# Designing an antibody Fv against a bacterial plasmid stabilization protein

Target, a bacterial plasmid stabilization protein: MKYKIVIKEQAIKQLSILPKNFYNKIKLRIDDLANNPFPKDCKKLKFIDGYRIRIGSYRILYTIDKGIMIIKVIKIKHRKDVYREL

Starting Fv: VH: QVQLVQSGAEVKKPGASVKVSCKASGYTFTDYSIHWVRQAPGQGLEWVGWINPNSGKTFYAQKFRGRVTMTRDTSISTAYMELSRLRSDDTAVYYCARFFGEDPESGLGYWGRGTLVTVSS VL: QAVLTQPPSVSGAPGQRVTISCTGSSSNIGGDDYVHWYQQLPGTAPKLLIYGDDLRPSGVPDRFSGSKSGTSASLAITGLQAEDEADYYCQSYDDSLKAIVFGGGTQLTVL

Modelled complex:
């Protein structure tokens, strides 16, 4: 059973600025979600809808719609994201 | 600029209810959960619960279940916490707060100034 | 009683190093979630000081650092300054309670 992967606009932009080695690793992990939407390292988000997988210091946030067999990749973030204001 | 602006101080008698508001600005309100944290005078921080403003889903700390209701109005980017059957030990500053990011791996990076609720007979 | 245990107070002289411990369990600090630290000056809301165990938000001096090992976390403050006199809280997520949990707080005095 295979899900369709949709990469949302914010995540596309985040992919485009990655170092090449991380781009390749992250792209592979995203593609693998089509056949395995709940890999061993995935974690359900606690306070918003969705799931997260990790590649090094990067996080891939995604949602799953089982009814229409779509996975939406929402964000790709480094854990060191800077606060705008504190 | 992210801001959380809370309603003003309240004085209540035991048995009454209080409803505290938290108006958000500077971000897409429905993208982030709102958490409520209270602090009694001279005491530590105590988590009350959270609301997902997109779905309206809530979860309350066990201590407050049955007495707390969290709601929101997305048209004015405002979250609410209502606490009923007030007791004197509910006297506290009530804060609303938001995580820096959508993932709990970030901390509570944005806080309101707090709303003092005093319960006295 | 707080789920996470912190010393009620610590003190240090200006320029010195202090640490504040935060002890939890396998259901919170020892799990897959992170520890965060907050500074609270008198009469103000808490301010995020350390997140993700060891990351500093922009504007927090590098003399503040965090670490985690097993079921415990630690906040270290070097080059202690008078303005560091405040209350400090650790925070984690507890999987068994499905809840955010705080330490009881530590009052730091700068002598």
């Amino acid at each position: 059973m295979k899900y369709k992967i949709v990469i949302k606009e914010q995540a596309i932009k985040q992919l485009s600025i990655l170092p090449k080695n991380f781009y390749n690793k992250i792209k592979l992990r995203i593609d693998d979600l089509a056949n395995n939407p709940f890999p061993k390292d995935c974690k359900k988000l606690k306070f918003i809808d969705g799931y997260r997988i990790r590649i090094g210091s990067y996080r891939i946030l995604y949602t799953i719609d089982k009814g229409i067999m779509i996975i939406k990749v929402i964000k790709i973030k480094h854990r060191k994201d800077v606060y705008r204001e504190l | 600029q992210v801001q959380l602006v809370q309603s003003g101080a309240e004085v209540k008698k035991p048995g009454a209810s209080v409803k505290v508001s938290c108006k958000a600005s500077g971000y897409t309100f429905t993208d982030y959960s709102i958490h409520w944290v209270r602090q009694a005078p001279g005491q530590g921080l105590e988590w009350v619960g959270w609301i997902n403003p997109n779905s309206g889903k809530t979860f309350y700390a066990q201590k407050f279940r049955g007495r707390v209701t969290m709601t929101r109005d997305t048209s004015i980017s405002t979250a609410y916490m209502e606490l009923s059957r007030l007791r004197s030990d509910d006297t506290a500053v009530y804060y609303c707060a938001r995580f820096f990011g959508e993932d709990p791996e970030s901390g509570l990076g944005y806080w309101g100034r707090g709303t003092l609720v005093t319960v006295s007979s | 009683q707080a789920v996470l245990t912190q010393p009620p107070s610590v003190s240090g002289a200006p320029g010195q190093r202090v640490t504040i411990s935060c002890t939890g369990s396998s259901s919170n600090i020892g799990g897959d979630d992170y520890v965060h630290w907050y500074q609270q000056l008198p009469g103000t809301a808490p301010k995020l000081l350390i997140y993700g165990d060891d990351l500093r938000p922009s504007g927090v001096p590098d003399r503040f650092s965090g670490s985690k090992s097993g079921t415990s976390a630690s906040l270290a403050i070097t080059g202690l300054q008078a303005e560091d006199e405040a209350d400090y809280y650790c925070q984690s997520y507890d999987d068994s309670l499905k809840a955010i949990v705080f330490g009881g707080g530590t009052q730091l005095t700068v002598l």

The site combines basic target residues (including K46, R52, R59, K75, K77 and R79) with hydrophobic patches at L45, F47 and I48 and at V82 and Y83. In the starting design, both antibody chains surround target F47, while acidic residues in CDR-H3, CDR-L1 and CDR-L2 meet the positive charges.

All structures and binding effects described here are computed predictions, not measurements. Numbering is sequential along each chain, and antibody residues are marked VH or VL. Each design builds on the running best, initially the starting Fv, and is compared with it.

## The loops facing the basic surface

What does VH S33R/D103T do? It is predicted to impair binding severely. Originally VH S33 sits against target F47 and VH D103 against target L45; the mutant has no reliable pose. Arginine may crowd the ring, and both mutations make the Fv more positive against a basic site.

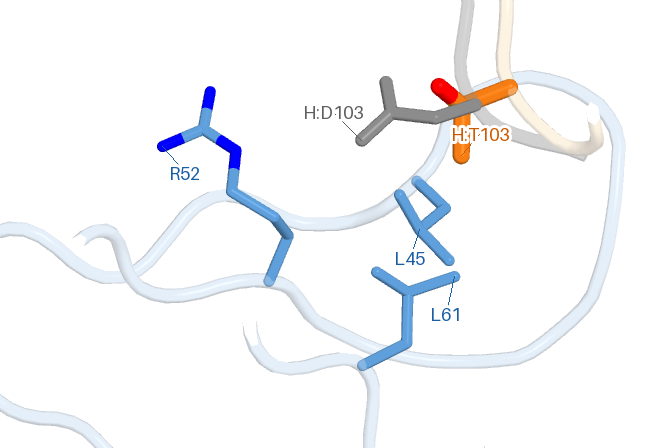
VH D103T, overlaid on the earlier pose, with the old side chain gray, the new one orange, and target L45, R52 and L61 blue. Throughout, dashed lines are the polar contacts of just the one model drawn; the discussion ignores those that don't recur across predictions.

How does VL D33R/Y34S fare? The modelled interaction gets much weaker. In CDR-L1, VL D33 forms salt bridges with target K43 and K46, and VL Y34 hydrogen-bonds to target R59. The new contacts are uncertain, but arginine probably repels the lysines, and serine lacks tyrosine's reach.

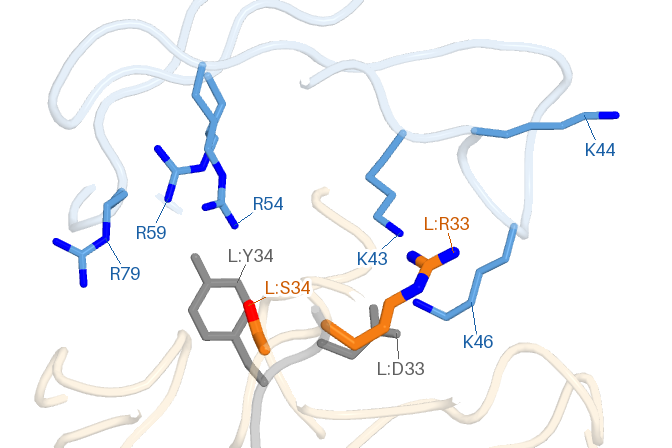
VL D33R/Y34S with target K43, K46, R54 and R59.

What about VH D103I with VL D33E? This design is expected to reduce affinity. The original aspartates meet target L45 and target K43 and K46, respectively, and their replacements cannot be placed confidently. Glutamate preserves charge, so losing the VH acid is the likelier cause, though neither mutation is tested alone.

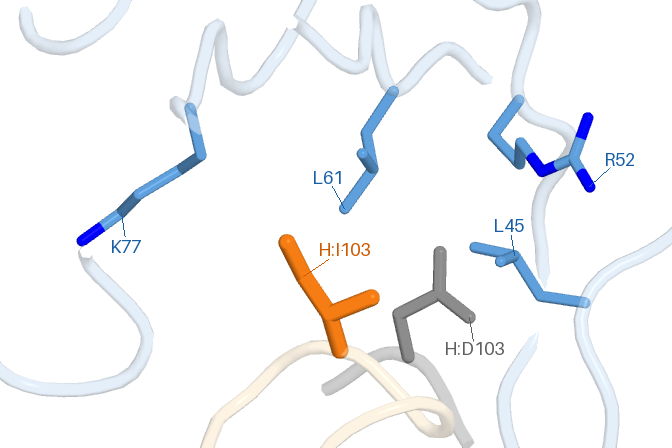
VH D103I with target L45, R52, L61 and K77.

What happens with VL D54Y/L55Y? The pair is predicted to be harmful. In CDR-L2, VL D54 pairs with target R79, and VL L55 lies along target R79 and K80. No dependable pose emerges for the tyrosines, which remove a charge and may be too bulky.

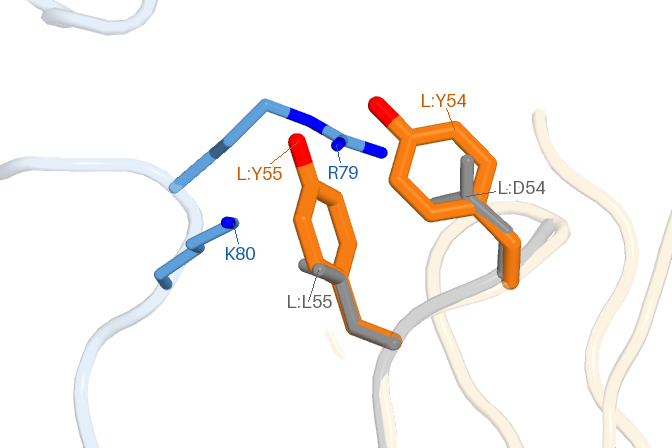
VL D54Y/L55Y, overlaid on the earlier pose, with target R79 and K80.

And VL D32S/L55P? The modelled interaction weakens. VL D32 only grazes target K43, whereas VL L55 rests against target R79 and K80. The new geometry is unresolved, but proline could distort CDR-L2, and serine gives up a negative charge.

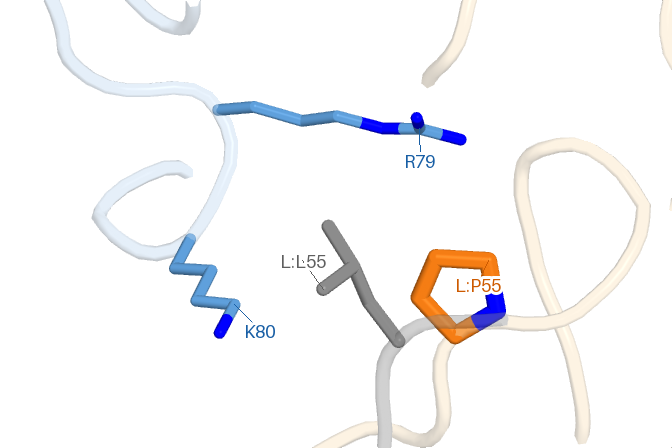
VL L55P with target R79 and K80.

## CDR-H3 and its VL neighbors

What follows from VH F100L with VL Y93I? The pair is predicted to be harmless but no improvement, so it is not kept. At VH 100, leucine retains phenylalanine's contact with target V82 but loses target Y83. VL I93 touches target K46 and F47, as the tyrosine does. Gains elsewhere, including a salt bridge from VL D95 to target K46, may offset the losses.

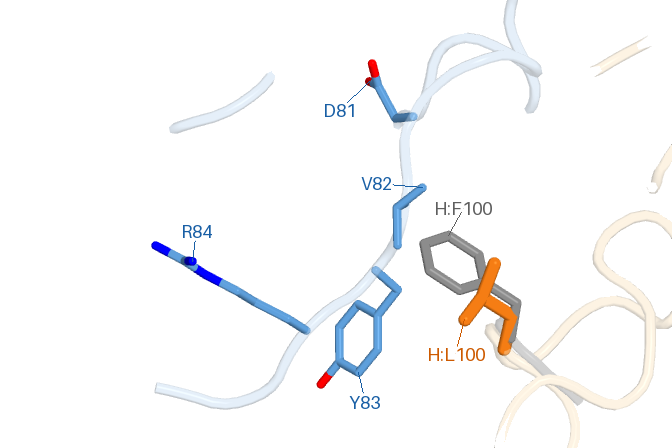
VH F100L with target V82 and Y83.

How does VH E102V/G107I compare? Affinity is expected to fall. VH E102 lies against target I48 and L61 while pairing with target K75 and K77; VH G107 has no stable contact. The mutant's pose is uncertain, but valine cannot form salt bridges, and replacing glycine may strain the loop.

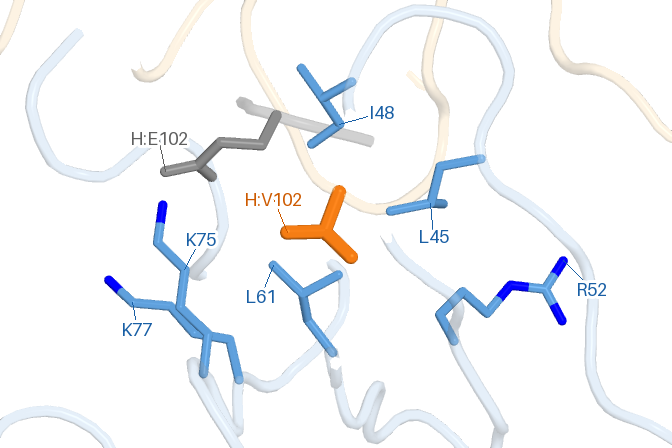
VH E102V with target I48, L61, K75 and K77.

What is the effect of VH D103P with VL Y51H? Predicted binding suffers greatly. VH D103 normally touches target L45, and framework residue VL Y51 touches target Y83. With no trustworthy new pose, plausible causes include a lost acid, a constrained CDR-H3 and a smaller aromatic surface.

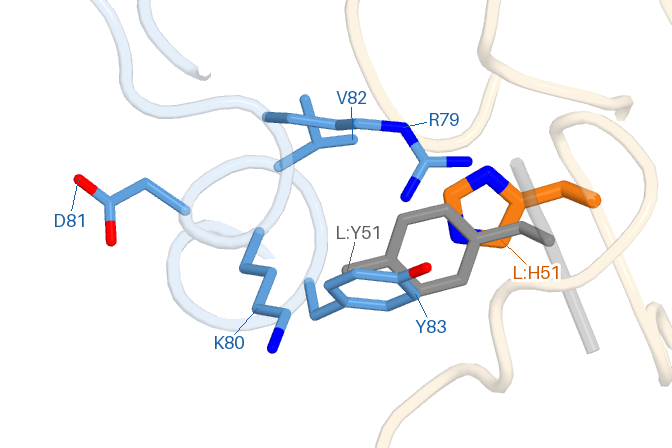
VL Y51H with target R79, K80, V82 and Y83.

What comes of VH G101D with VL D33E? This design is predicted to improve binding and becomes the running best. Where glycine only brushes target K77, VH D101 forms a salt bridge with target K75. VL E33 keeps the bridge to target K46 but loses that to target K43, and VH D103 gains contact with target R52. The added acid plausibly drives the gain, although it is not isolated.

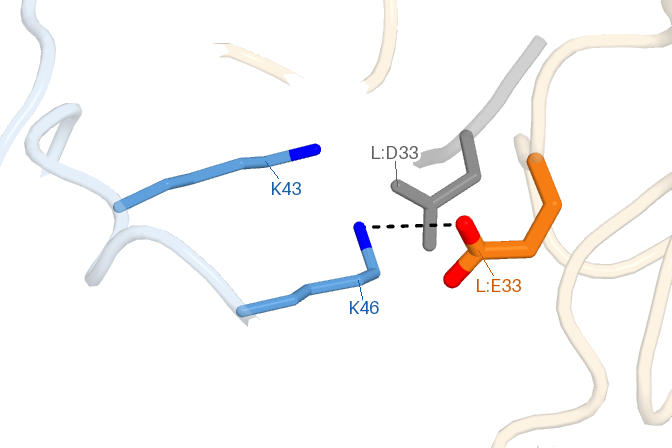
VL D33E with target K43 and K46.

## CDR-H1 and the surrounding loops

How does VH S33I with VL L55D perform? It is expected to reduce affinity sharply, and no convincing pose emerges. Isoleucine, like arginine, may be too large where VH S33 meets target F47. Aspartate suits the charge of target R79 and K80, but sacrifices the nonpolar surface that VL L55 lays against them.

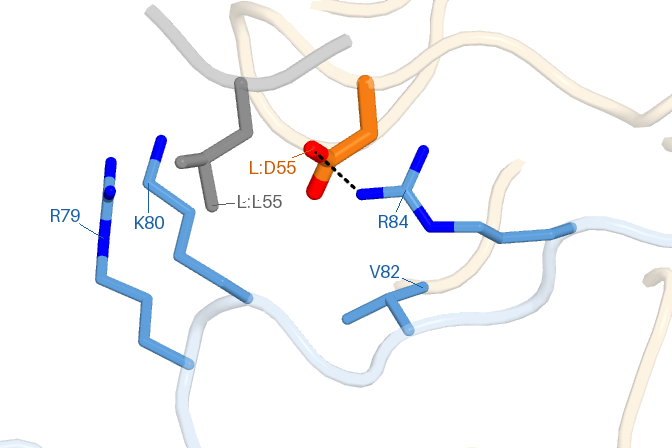
VL L55D with target R79, K80, V82 and R84.

What does VH D31N/P104D do? The modelled interaction gets much stronger, and both mutations join the running best. VH 31 only skims target I48, before and after. VH D104 keeps proline's contacts with target K46 and F47 and adds a salt bridge to that lysine, making it the likelier contributor. Nearby, VL Y34 loses its hydrogen bond to target R59 and gains one to target R52, which VH E105 releases.

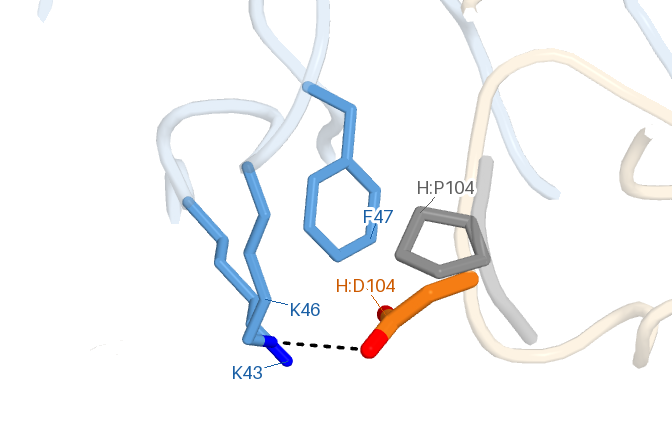
VH P104D with target K43, K46 and F47.

What about VH F100E/Y110D? It is predicted to impair binding. VH E100 still touches target V82 and Y83, while VH D110 loses tyrosine's glancing contact with target Y83 and E85. Salt bridges rearrange, and CDR-H3 loses contacts with target L45 and L61. A carboxylate probably suits the hydrophobic patch less well than phenylalanine or leucine.

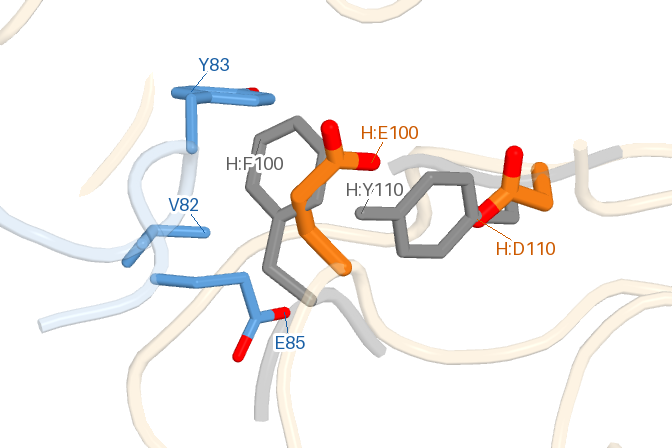
VH F100E/Y110D with target V82, Y83 and E85.

## Around target K46 and F47

How does VH D104T with VL Y34N fare? Expected affinity drops. Threonine stays against target K46 and F47 but loses the salt bridge, and asparagine loses the hydrogen bonds from VL Y34 to target R52 and R54. VH E105 picks up those arginines, apparently without compensating fully.

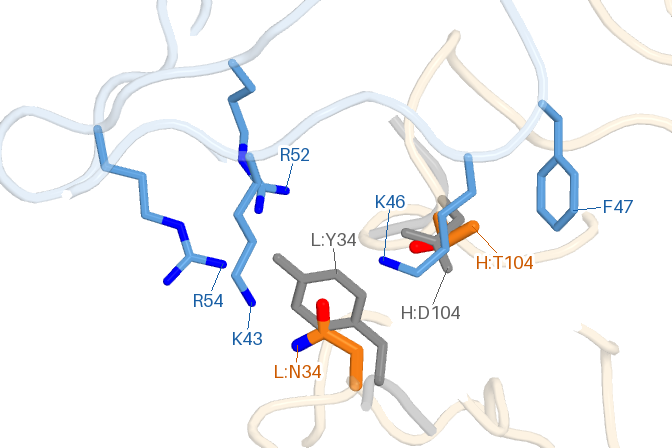
VH D104T and VL Y34N with target K46, F47, R52 and R54.

What happens with VH W50L and VL Y51R? The combination is predicted to be very harmful. Leucine retains tryptophan's contact with target F47, but the pose shifts, and VH S33 and VH H35 lose that ring. VL Y51 now hydrogen-bonds to the backbone of target R79 and K80 and touches target V82; arginine keeps only the bond to target K80. Either aromatic residue may help seat the Fv.

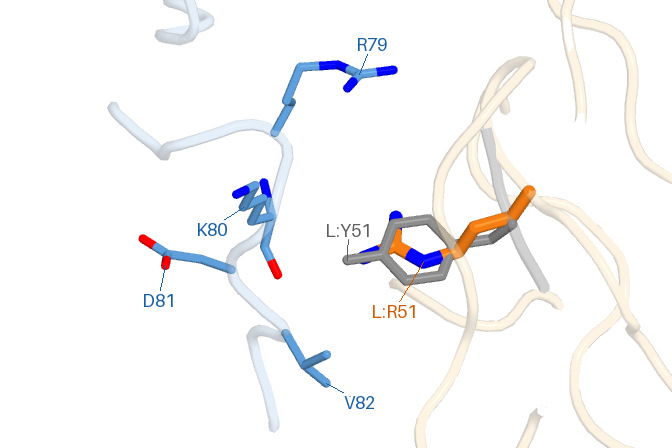
VL Y51R with target R79, K80 and V82.

And VH R98N with VL I100L? The modelled interaction becomes far weaker. VL I100 presses against target F47, which leucine scarcely reaches. Neither residue at VH 98 makes steady target contact, so any effect there is probably indirect, through loop shape. Consistent with that, VH S106 and VH G107 gain hydrogen bonds with target Y83, while VH D101 loses its packing against target K77.

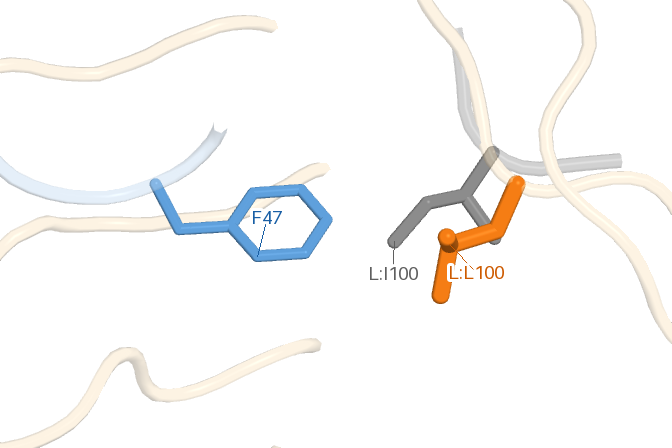
VL I100L with target F47.

What follows from VH D104Q with VL Y34D? This design is expected to reduce affinity. Glutamine, like threonine, keeps contact with target K46 and F47 without the salt bridge. VL D34 loses tyrosine's hydrogen bonds to target R52 and R54 despite its complementary charge, suggesting that reach matters here.

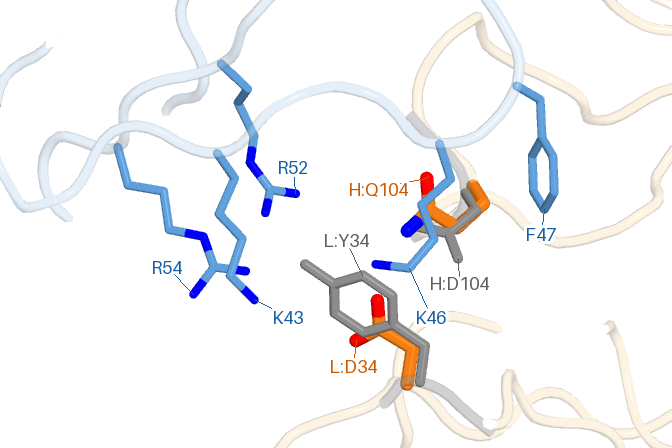
VH D104Q and VL Y34D with target K46, F47, R52 and R54.

## The whole interface

The best design carries VH D31N/G101D/P104D and VL D33E. It is predicted to bind far better than the starting Fv, with moderate confidence in the modelled interface.

Its sequence: VH: QVQLVQSGAEVKKPGASVKVSCKASGYTFTNYSIHWVRQAPGQGLEWVGWINPNSGKTFYAQKFRGRVTMTRDTSISTAYMELSRLRSDDTAVYYCARFFDEDDESGLGYWGRGTLVTVSS VL: QAVLTQPPSVSGAPGQRVTISCTGSSSNIGGDEYVHWYQQLPGTAPKLLIYGDDLRPSGVPDRFSGSKSGTSASLAITGLQAEDEADYYCQSYDDSLKAIVFGGGTQLTVL

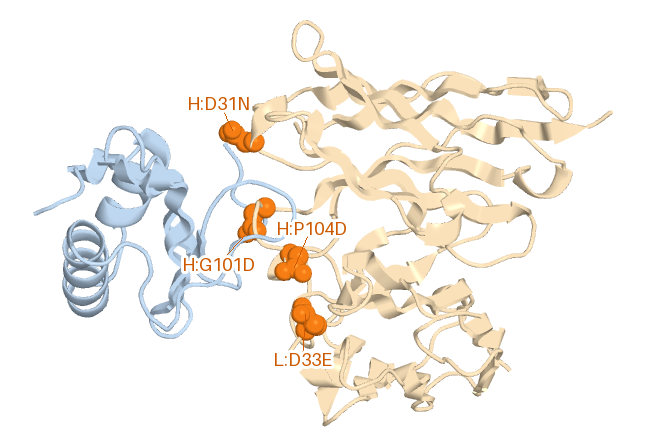
The final complex, with the target pale blue, the Fv pale orange and the mutated side chains as orange spheres.

The predictions favor an acidic CDR-H3. In the final model, VH D101 pairs with target K77, VH E102 with target K75, VH D103 with target R52, VH D104 with target K46, and VH E105 with target R59 and R79. Acids at VL 33 and VL 54 reinforce the pairing with target K46 and R79.

Around target F47, they favor a small VH S33, rings at VH H35, VH W50 and VH F99, isoleucine at VL 100, and tyrosine or isoleucine at VL 93. Elsewhere they favor hydrophobic side chains at VH 100 and VL 55, and hydrogen-bonding tyrosines at VL 34 and VL 51.

Because the mutations come in pairs, these preferences remain inferences. The predictions argue against adding arginines, crowding target F47, putting proline at VH 103 or VL 55, and replacing VH R98. Extra acid looks useful where it reaches a lysine or arginine while preserving existing contacts, and costly where it displaces a well-placed leucine or aromatic ring.